Student: What is the target?

Tutor: It is a bacterial toxin of the RelE/ParE family, from a type II toxin-antitoxin system. The site is a helical stretch and a neighbouring strand.

Student: The target sequence is: MSWRVEVGRDAKKELARLPASAQKRVARAILSLEVDPCPSGCKKLRNRDGWRVRVGDYRILYFADKPARRINVGVIAHRKDIYRK

The starting antibody Fv, numbered sequentially along each chain, is: VH: EVQLQESGPSLVKPSQTLSLTCSVTGDSVRDLIVSWIRKFPGNKLEYMGYILDHILDHYHPSLKSRISITRDTSKNQHYLQLSSVTTEDTATYYCANDDFEYWGEGTLVTVSA VL: DIVLTQSPATLSVTPGDSVSLSCRASQSVDNYLHWYQQKSHESPRLLIKYASTSVSGIPSRFSGSGSGTDFTLSINSVETEDFGMYFCQQSSVSQVTFGGGTKLEIK

A model of the two together, with the target as the first chain:
């Protein structure tokens, strides 16, 4: 059984703002989650449900809904912007 | 190694739809993003756009109403359609991979009556 | 759109000369600037990516420098196979653009 990736509205907006070469690398990494939802270097988030994976200077935060075999990408951000306060 | 090859008609009449195919061969790169670029007479290069399924797409703003880019992953083929062409669409059309490291040979398309 | 202005439009040199080609962006593209060579009847060939990163298989006589708005492609000791067109290209924003090119020709 394979997974299906959906990219949330906010994440799509962030994706569109990236440099074009970064957009392509990040988008490909997102699509590859359909094959492997926890690729090498993925990490479980400590203070909320979900996972993150790094692509260059960017991080993709996502949730894997195992019963539905769906992956929801909620955040795409530069690593310097991922810090809260 | 990746190889790209453009194919399609070399002559199109004004107001018709230009249709080109980019065939990708070589290493198994089913998730390869293919971009379309054209070179006008006078050596001016224009980035036309690309898609990656439902995840990402981009089209040149001036072409957005006339351009369609699609692909067939089972055939490793990518398709460009440009509707309502004029003589100003005469150019050499290239497909290239996502980091523009590999380019097709290009195909000259002439739009004339 | 981000306009890339290349200068000079034409550079006439003798093999063995060292040359510099300029690309100026209408706004900052950080290091998202790439260089291509295109010889007659060939497709473009990537030479330098991200302003200064070398590309596998490209001779070391090609190098790039710059950031922001001003970029340079340098060719140390031009060889006869180097004559042709050179383009810069930015990937800082979704609408990728190319410069108008510099023609490198034999003197």
């Amino acid at each position: 059984m394979s997974w299906r990736v959906e990219v949330g509205r906010d994440a799509k907006k962030e994706l569109a703002r990236l440099p074009a070469s970064a957009q392509k690398r990040v988008a490909r990494a997102i699509l590859s989650l359909e094959v492997d939802p926890c690729p090498s270097g993925c990490k479980k988030l400590r203070n909320r449900d979900g996972w993150r994976v790094r692509v260059g200077d960017y991080r993709i935060l996502y949730f894997a809904d195992k019963p539905a075999r769906r992956i929801n990408v909620g955040v795409i951000a530069h690593r310097k912007d991922i810090y809260r306060k | 190694e990746v190889q790209l090859q453009e194919s399609g008609p070399s002559l199109v009449k004004p107001s018709q739809t230009l249709s080109l195919t980019c065939s990708v061969t070589g290493d198994s790169v089913r998730d390869l993003i293919v971009s379309w670029i054209r070179k006008f007479p006078g050596n001016k290069l224009e980035y036309m756009g690309y898609i990656l399924d439902h995840i990402l797409d981009h089209y040149h703003p001036s072409l957005k109403s006339r351009i369609s880019i699609t692909r067939d992953t089972s055939k490793n083929q990518h398709y460009l359609q440009l509707s309502s062409v004029t003589t100003e669409d005469t150019a050499t059309y290239y497909c290239a991979n996502d980091d523009f490291e590999y380019w097709g040979e290009g195909t000259l398309v002439t739009v004339s009556a | 759109d981000i306009v890339l202005t290349q200068s000079p439009a034409t550079l006439s040199v003798t093999p063995g000369d060292s040359v510099s080609l300029s690309c100026r962006a209408s706004q900052s593209v950080d290091n998202y600037l790439h260089w291509y060579q295109q010889k007659s009847h060939e497709s473009p060939r990537l030479l330098i990516k991200y302003a200064s990163t070398s590309v596998s298989g490209i001779p070391s006589r090609f190098s790039g420098s710059g950031s922001g708005t001003d970029f340079t492609l340098s060719i140390n000791s031009v060889e006869t196979e180097d004559f042709g067109m050179y383009f810069c290209q930015q990937s800082s924003v979704s609408q990728v653009t190319f410069g108008g090119g510099t023609k490198l020709e034999i003197k």

How are changes judged?

Tutor: Every structure and outcome here is computed, not measured, with a model's score for the predicted interface deciding each comparison. Each candidate is built on and compared with the best design so far, the template.

Student: What does threonine in place of heavy Ile33, in CDR-H1, do?

Tutor: It is superior by the score and becomes the template. Isoleucine rests against the target's Lys24, whereas threonine has no steady contact, and heavy Leu56 now reaches that lysine. A smaller, more polar neighbour may suit the charged side chain.

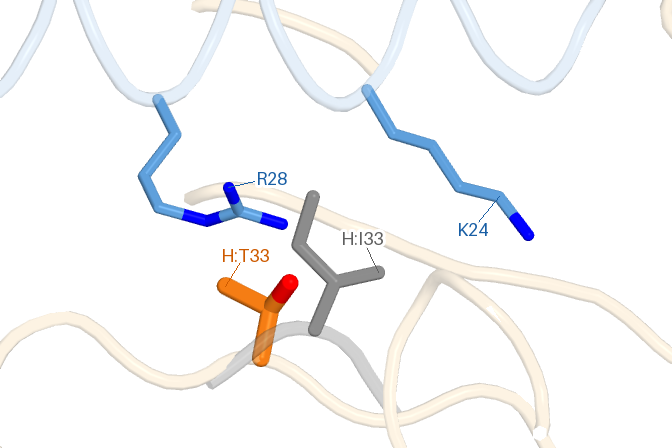
Threonine in place of heavy Ile33 near target Lys24 and Arg28, with the old side chain gray, the new one orange and target residues blue. These views use one predicted model apiece and draw its polar contacts as dashes; the text goes by what most predictions agree on, which may be fewer bonds.

Student: What about valine in place of heavy Leu56, in CDR-H2, with leucine in place of light Ser92, in CDR-L3?

Tutor: That candidate is far inferior by the score. Leu56 lies against the target's Leu15, Gln23, Lys24 and Ala27, and valine keeps only Gln23 and Ala27. Light Leu92 forms a backbone hydrogen bond with target Ala20, which serine only grazes. The lost packing may matter, but the changes come together.

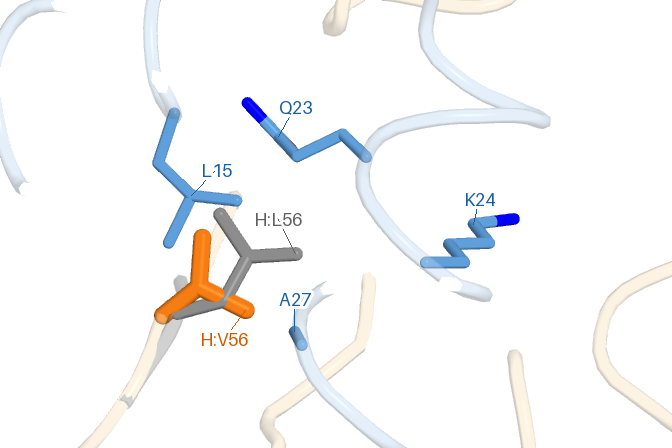
Valine in place of heavy Leu56, with target Leu15, Gln23, Lys24 and Ala27.

Student: And leucine in place of light Ser92 alone?

Tutor: It is inferior, though less so than the pair, which suggests the valine adds a cost. Leucine bonds to the backbone of target Ala20 and leans on Pro19, so the contacts do not explain the decline.

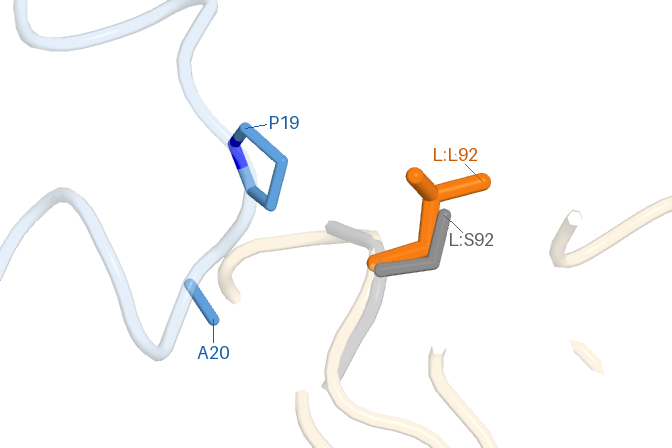
Leucine in place of light Ser92, with target Pro19 and Ala20.

Student: How does glutamate in place of heavy His54, in CDR-H2, fare?

Tutor: By the score, it is inferior. Histidine sits against the target's Arg4 and hydrogen bonds to the backbone of Val5. Glutamate loses both and only brushes Lys12, while heavy Leu52 leaves target Arg28. An acid near arginine sounds attractive, but the ring's hold on the strand seems more useful.

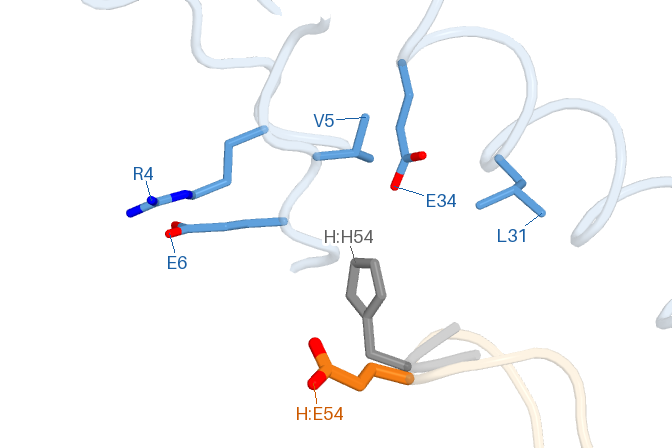
Glutamate in place of heavy His54, with target Arg4, Val5, Glu6, Leu31 and Glu34.

Student: Next is glutamine in place of heavy Ser35, in CDR-H1, with asparagine in place of light Ser91, in CDR-L3.

Tutor: The pair is inferior. Both keep the serines' hydrogen bonds, glutamine to target Lys24 and asparagine through its backbone to Ala20. Yet as glutamine presses against Lys24, heavy Leu56 loses touch with that lysine and heavy Asp98 loses a backbone hydrogen bond to it. Crowding is plausible, though neither change is isolated.

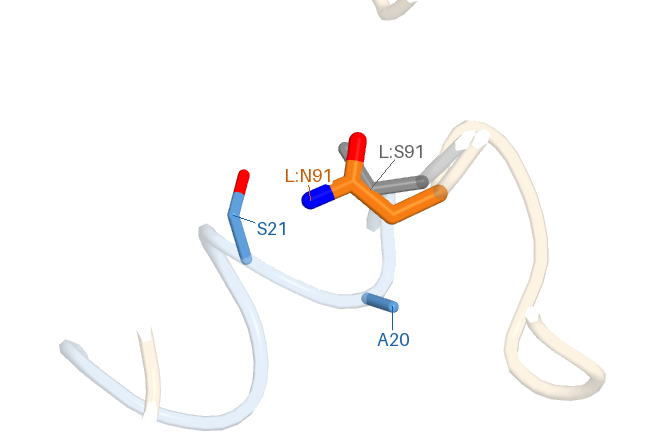
Asparagine in place of light Ser91, with target Ala20 and Ser21.

Student: What happens with tryptophan in place of light Tyr32, in CDR-L1?

Tutor: The score is about level, so tyrosine stays. Both rings lie against target Pro19, as aromatics often do with proline. Tryptophan also reaches Ser21, to no evident benefit.

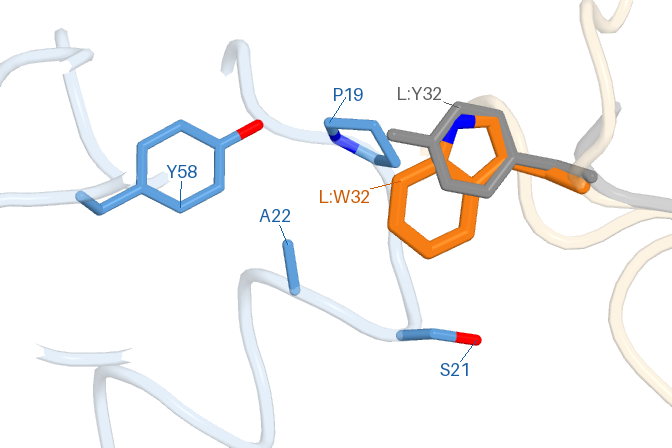
Tryptophan in place of light Tyr32, with target Pro19, Ser21, Ala22 and Tyr58.

Student: And glutamine in place of heavy Leu52 with valine in place of heavy Leu56, both in CDR-H2?

Tutor: Together they are far inferior. Leu52 covers the target's Ala27, Arg28 and Leu31, but glutamine keeps only Ala27, and Val56 gives up Lys24 and Ala27. New hydrogen bonds, from heavy Tyr50 to target Gln23 and heavy His54 to Arg4 and Glu34, apparently cannot replace the nonpolar packing.

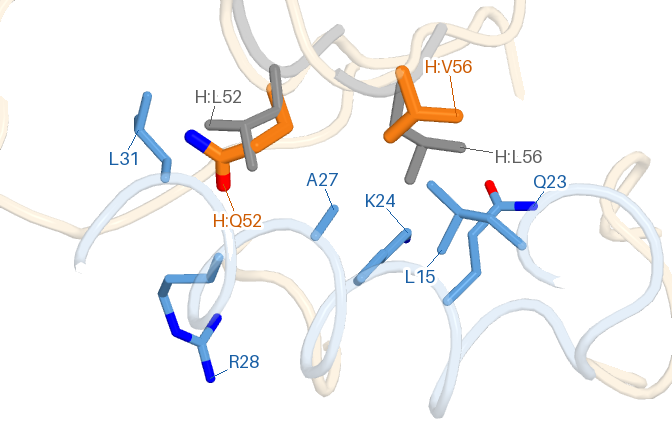
Glutamine in place of heavy Leu52 and valine in place of heavy Leu56, with target Leu15, Gln23, Lys24, Ala27, Arg28 and Leu31.

Student: What of isoleucine in place of light Val93, in CDR-L3?

Tutor: It is inferior by the score. Either residue merely skims target Ala20, and heavy Asp53 gains contact with Leu31, so the contacts offer no clear cause.

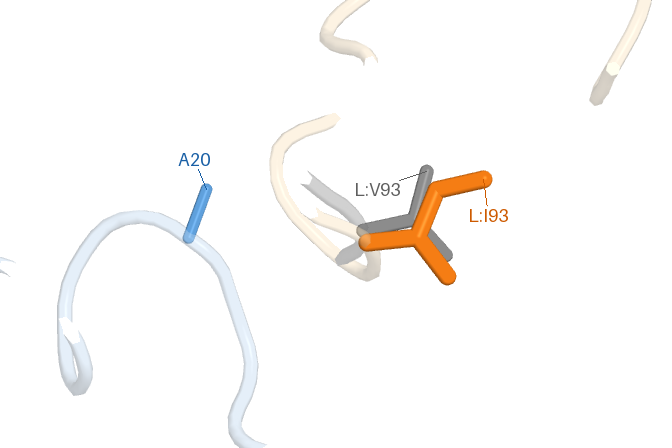
Isoleucine in place of light Val93, with target Ala20.

Student: How about lysine in place of heavy Leu52 with alanine in place of light Val93?

Tutor: This candidate is far inferior. The complex cannot be modelled with confidence, so its contacts are unknown. Lysine would put a positive charge by the target's Arg28 and nonpolar Ala27 and Leu31, a likely mismatch, but alanine may contribute too.

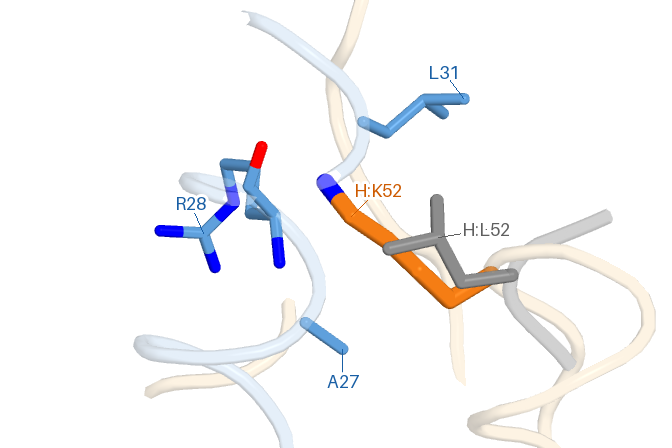
Lysine in place of heavy Leu52, laid onto the template's pose, with target Ala27, Arg28 and Leu31.

Student: And valine in place of heavy Leu52?

Tutor: Valine is superior by the score and is carried forward. It keeps leucine's contacts with target Ala27, Arg28 and Leu31. Heavy Asp53 now meets Leu31 and heavy His54 hydrogen bonds to Arg4 and Glu34, although heavy Leu56 leaves Lys24. A shorter side chain that stays hydrophobic may let the loop settle while still covering the patch.

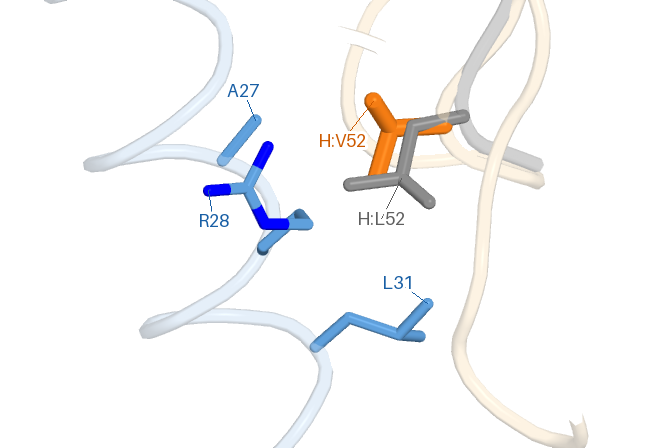
Valine in place of heavy Leu52, with target Ala27, Arg28 and Leu31.

Student: What does isoleucine in place of light Ser91 do?

Tutor: It comes out inferior. The backbone hydrogen bond to target Ala20 survives, but heavy Val52 loses Leu31. The bulkier side chain may shift how the whole Fv sits.

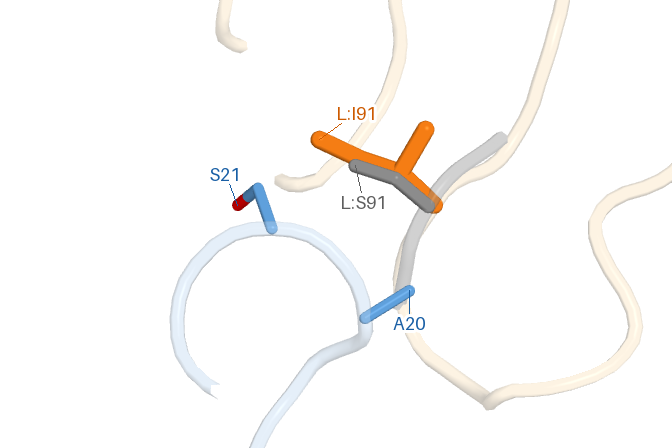
Isoleucine in place of light Ser91, with target Ala20 and Ser21.

Student: Next is asparagine in place of heavy Asp31, in CDR-H1, with leucine in place of light Ser54, in CDR-L2.

Tutor: The score hardly moves, and the template stands. Aspartate only grazes target Arg28, and asparagine is similarly loose against Arg28, Leu31 and Ser32. Light position 54 has no steady contact either way. The charge on heavy Asp31 appears dispensable.

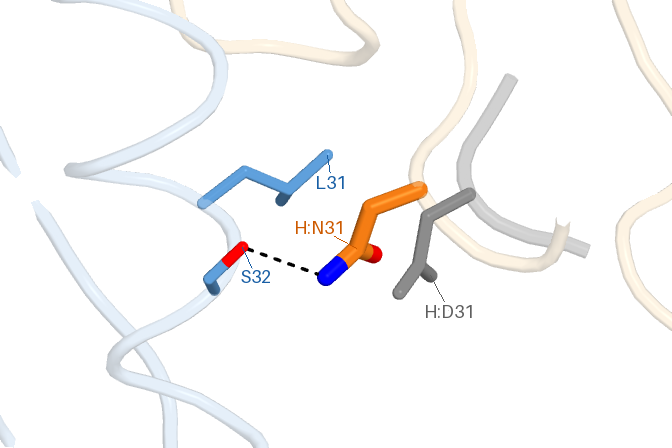
Asparagine in place of heavy Asp31, with target Leu31 and Ser32.

Student: What about glycine in place of heavy Asp98, in CDR-H3, with lysine in place of light Ser94, in CDR-L3?

Tutor: By the score, that is far inferior. Asp98 forms a salt bridge with target Arg28 and a backbone hydrogen bond with Lys24, while glycine keeps just a faint touch on Lys24. Light Lys94 trades serine's hydrogen bond to target Gln23 for simple packing, and heavy His54 loses its bond to Glu34. Removing an acid and adding a base probably suits this positive surface poorly, though the blame cannot be divided.

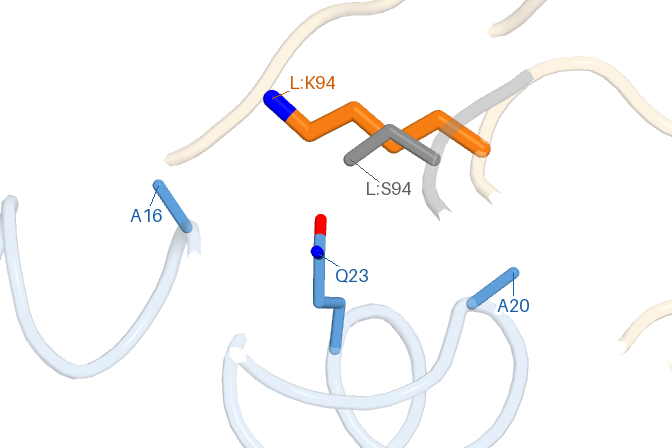
Lysine in place of light Ser94, with target Ala16, Ala20 and Gln23.

Student: And lysine in place of heavy Arg30, in CDR-H1, with alanine in place of heavy Leu56?

Tutor: The pair is superior and becomes the template. Position 30 has no steady target contact before or after. Leucine lies against target Leu15, Gln23 and Ala27, whereas alanine only brushes Leu15 and Ala27. Meanwhile heavy Thr33 meets Lys24, and heavy Tyr50 hydrogen bonds to Gln23.

That bond also appears in the Val56 candidates, so it cannot be the whole explanation. Perhaps alanine allows a closer approach that branched valine obstructs, but the templates differ and neither change here is isolated.

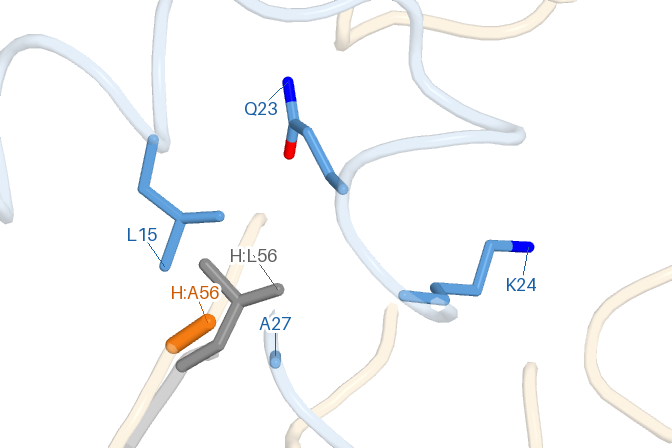
Alanine in place of heavy Leu56, with target Leu15, Gln23, Lys24 and Ala27.

Student: How does threonine in place of light Ser91 compare?

Tutor: It is roughly equal by the score, so serine stays. The backbone bond to target Ala20 persists, as with every residue tried here. The distinction may be that a small hydroxyl side chain fits more easily than a larger one.

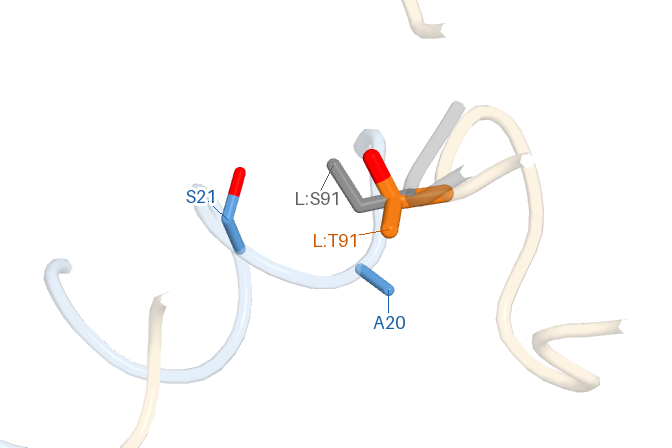
Threonine in place of light Ser91, with target Ala20 and Ser21.

Student: What about glutamate in place of heavy Asp31 with tyrosine in place of heavy Ile55, in CDR-H2?

Tutor: The result is far inferior. Isoleucine nestles among the target's Val5, Val7, Ala27, Ile30 and Leu31. Tyrosine loses Ala27 and reaches out to hydrogen bond with Glu34. Glutamate exchanges a backbone hydrogen bond to target Arg28 for contact with Ser32.

Heavy Thr33 loses Lys24, heavy Val52 loses Arg28, heavy His54 loses its bond to Val5, and heavy Asp53 comes near the like-charged Glu34. The large ring may dislodge the loop, though glutamate could share the blame.

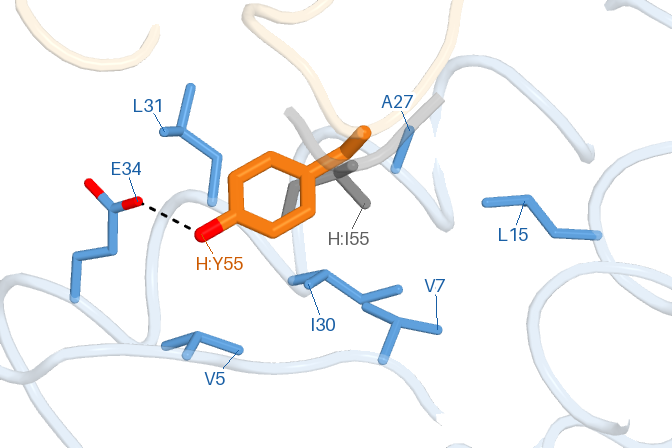
Tyrosine in place of heavy Ile55, with target Val5, Val7, Leu15, Ala27, Ile30, Leu31 and Glu34.

Student: Which design is best overall?

Tutor: The one with heavy Lys30, Thr33, Val52 and Ala56 and the original light chain. It is far superior to the start by the score, and its predicted interface is confident.

Its sequence is: VH: EVQLQESGPSLVKPSQTLSLTCSVTGDSVKDLTVSWIRKFPGNKLEYMGYIVDHIADHYHPSLKSRISITRDTSKNQHYLQLSSVTTEDTATYYCANDDFEYWGEGTLVTVSA VL: DIVLTQSPATLSVTPGDSVSLSCRASQSVDNYLHWYQQKSHESPRLLIKYASTSVSGIPSRFSGSGSGTDFTLSINSVETEDFGMYFCQQSSVSQVTFGGGTKLEIK

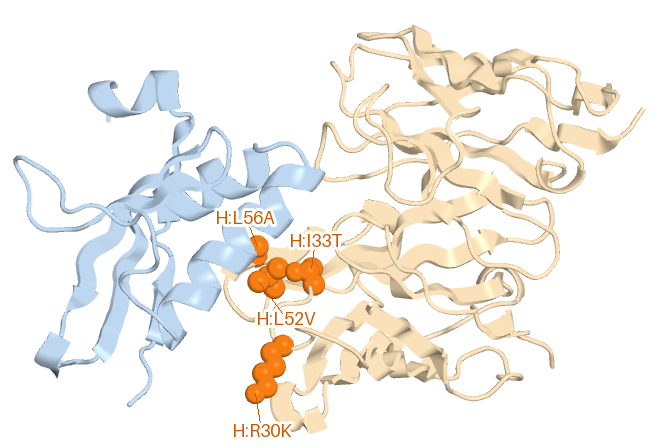
The final complex, with the target pale blue, the binder pale orange and side chains that differ from the start as orange spheres.

Student: So what does this target want from a binder?

Tutor: The predictions favor compact hydrophobic side chains in CDR-H2: heavy Val52 over target Ala27, Arg28 and Leu31, and heavy Ile55 between helix and strand. Heavy His54 holds that strand, and alanine suffices at heavy 56. Around target Lys24 and Arg28, they favor small polar heavy Thr33 and Ser35, the ring of heavy Tyr50 and acidic heavy Asp98. The light chain supplies an aromatic at 32 for target Pro19, serine or threonine at 91 beside Ala20, and Ser94 to hydrogen bond with Gln23.

They disfavor glutamate at heavy 54 and larger hydrophobic residues at light 91 to 93. On evidence from paired changes only, they also disfavor polar or charged residues at heavy 52, tyrosine at heavy 55, valine at heavy 56, and removing heavy Asp98 while adding lysine at light 94.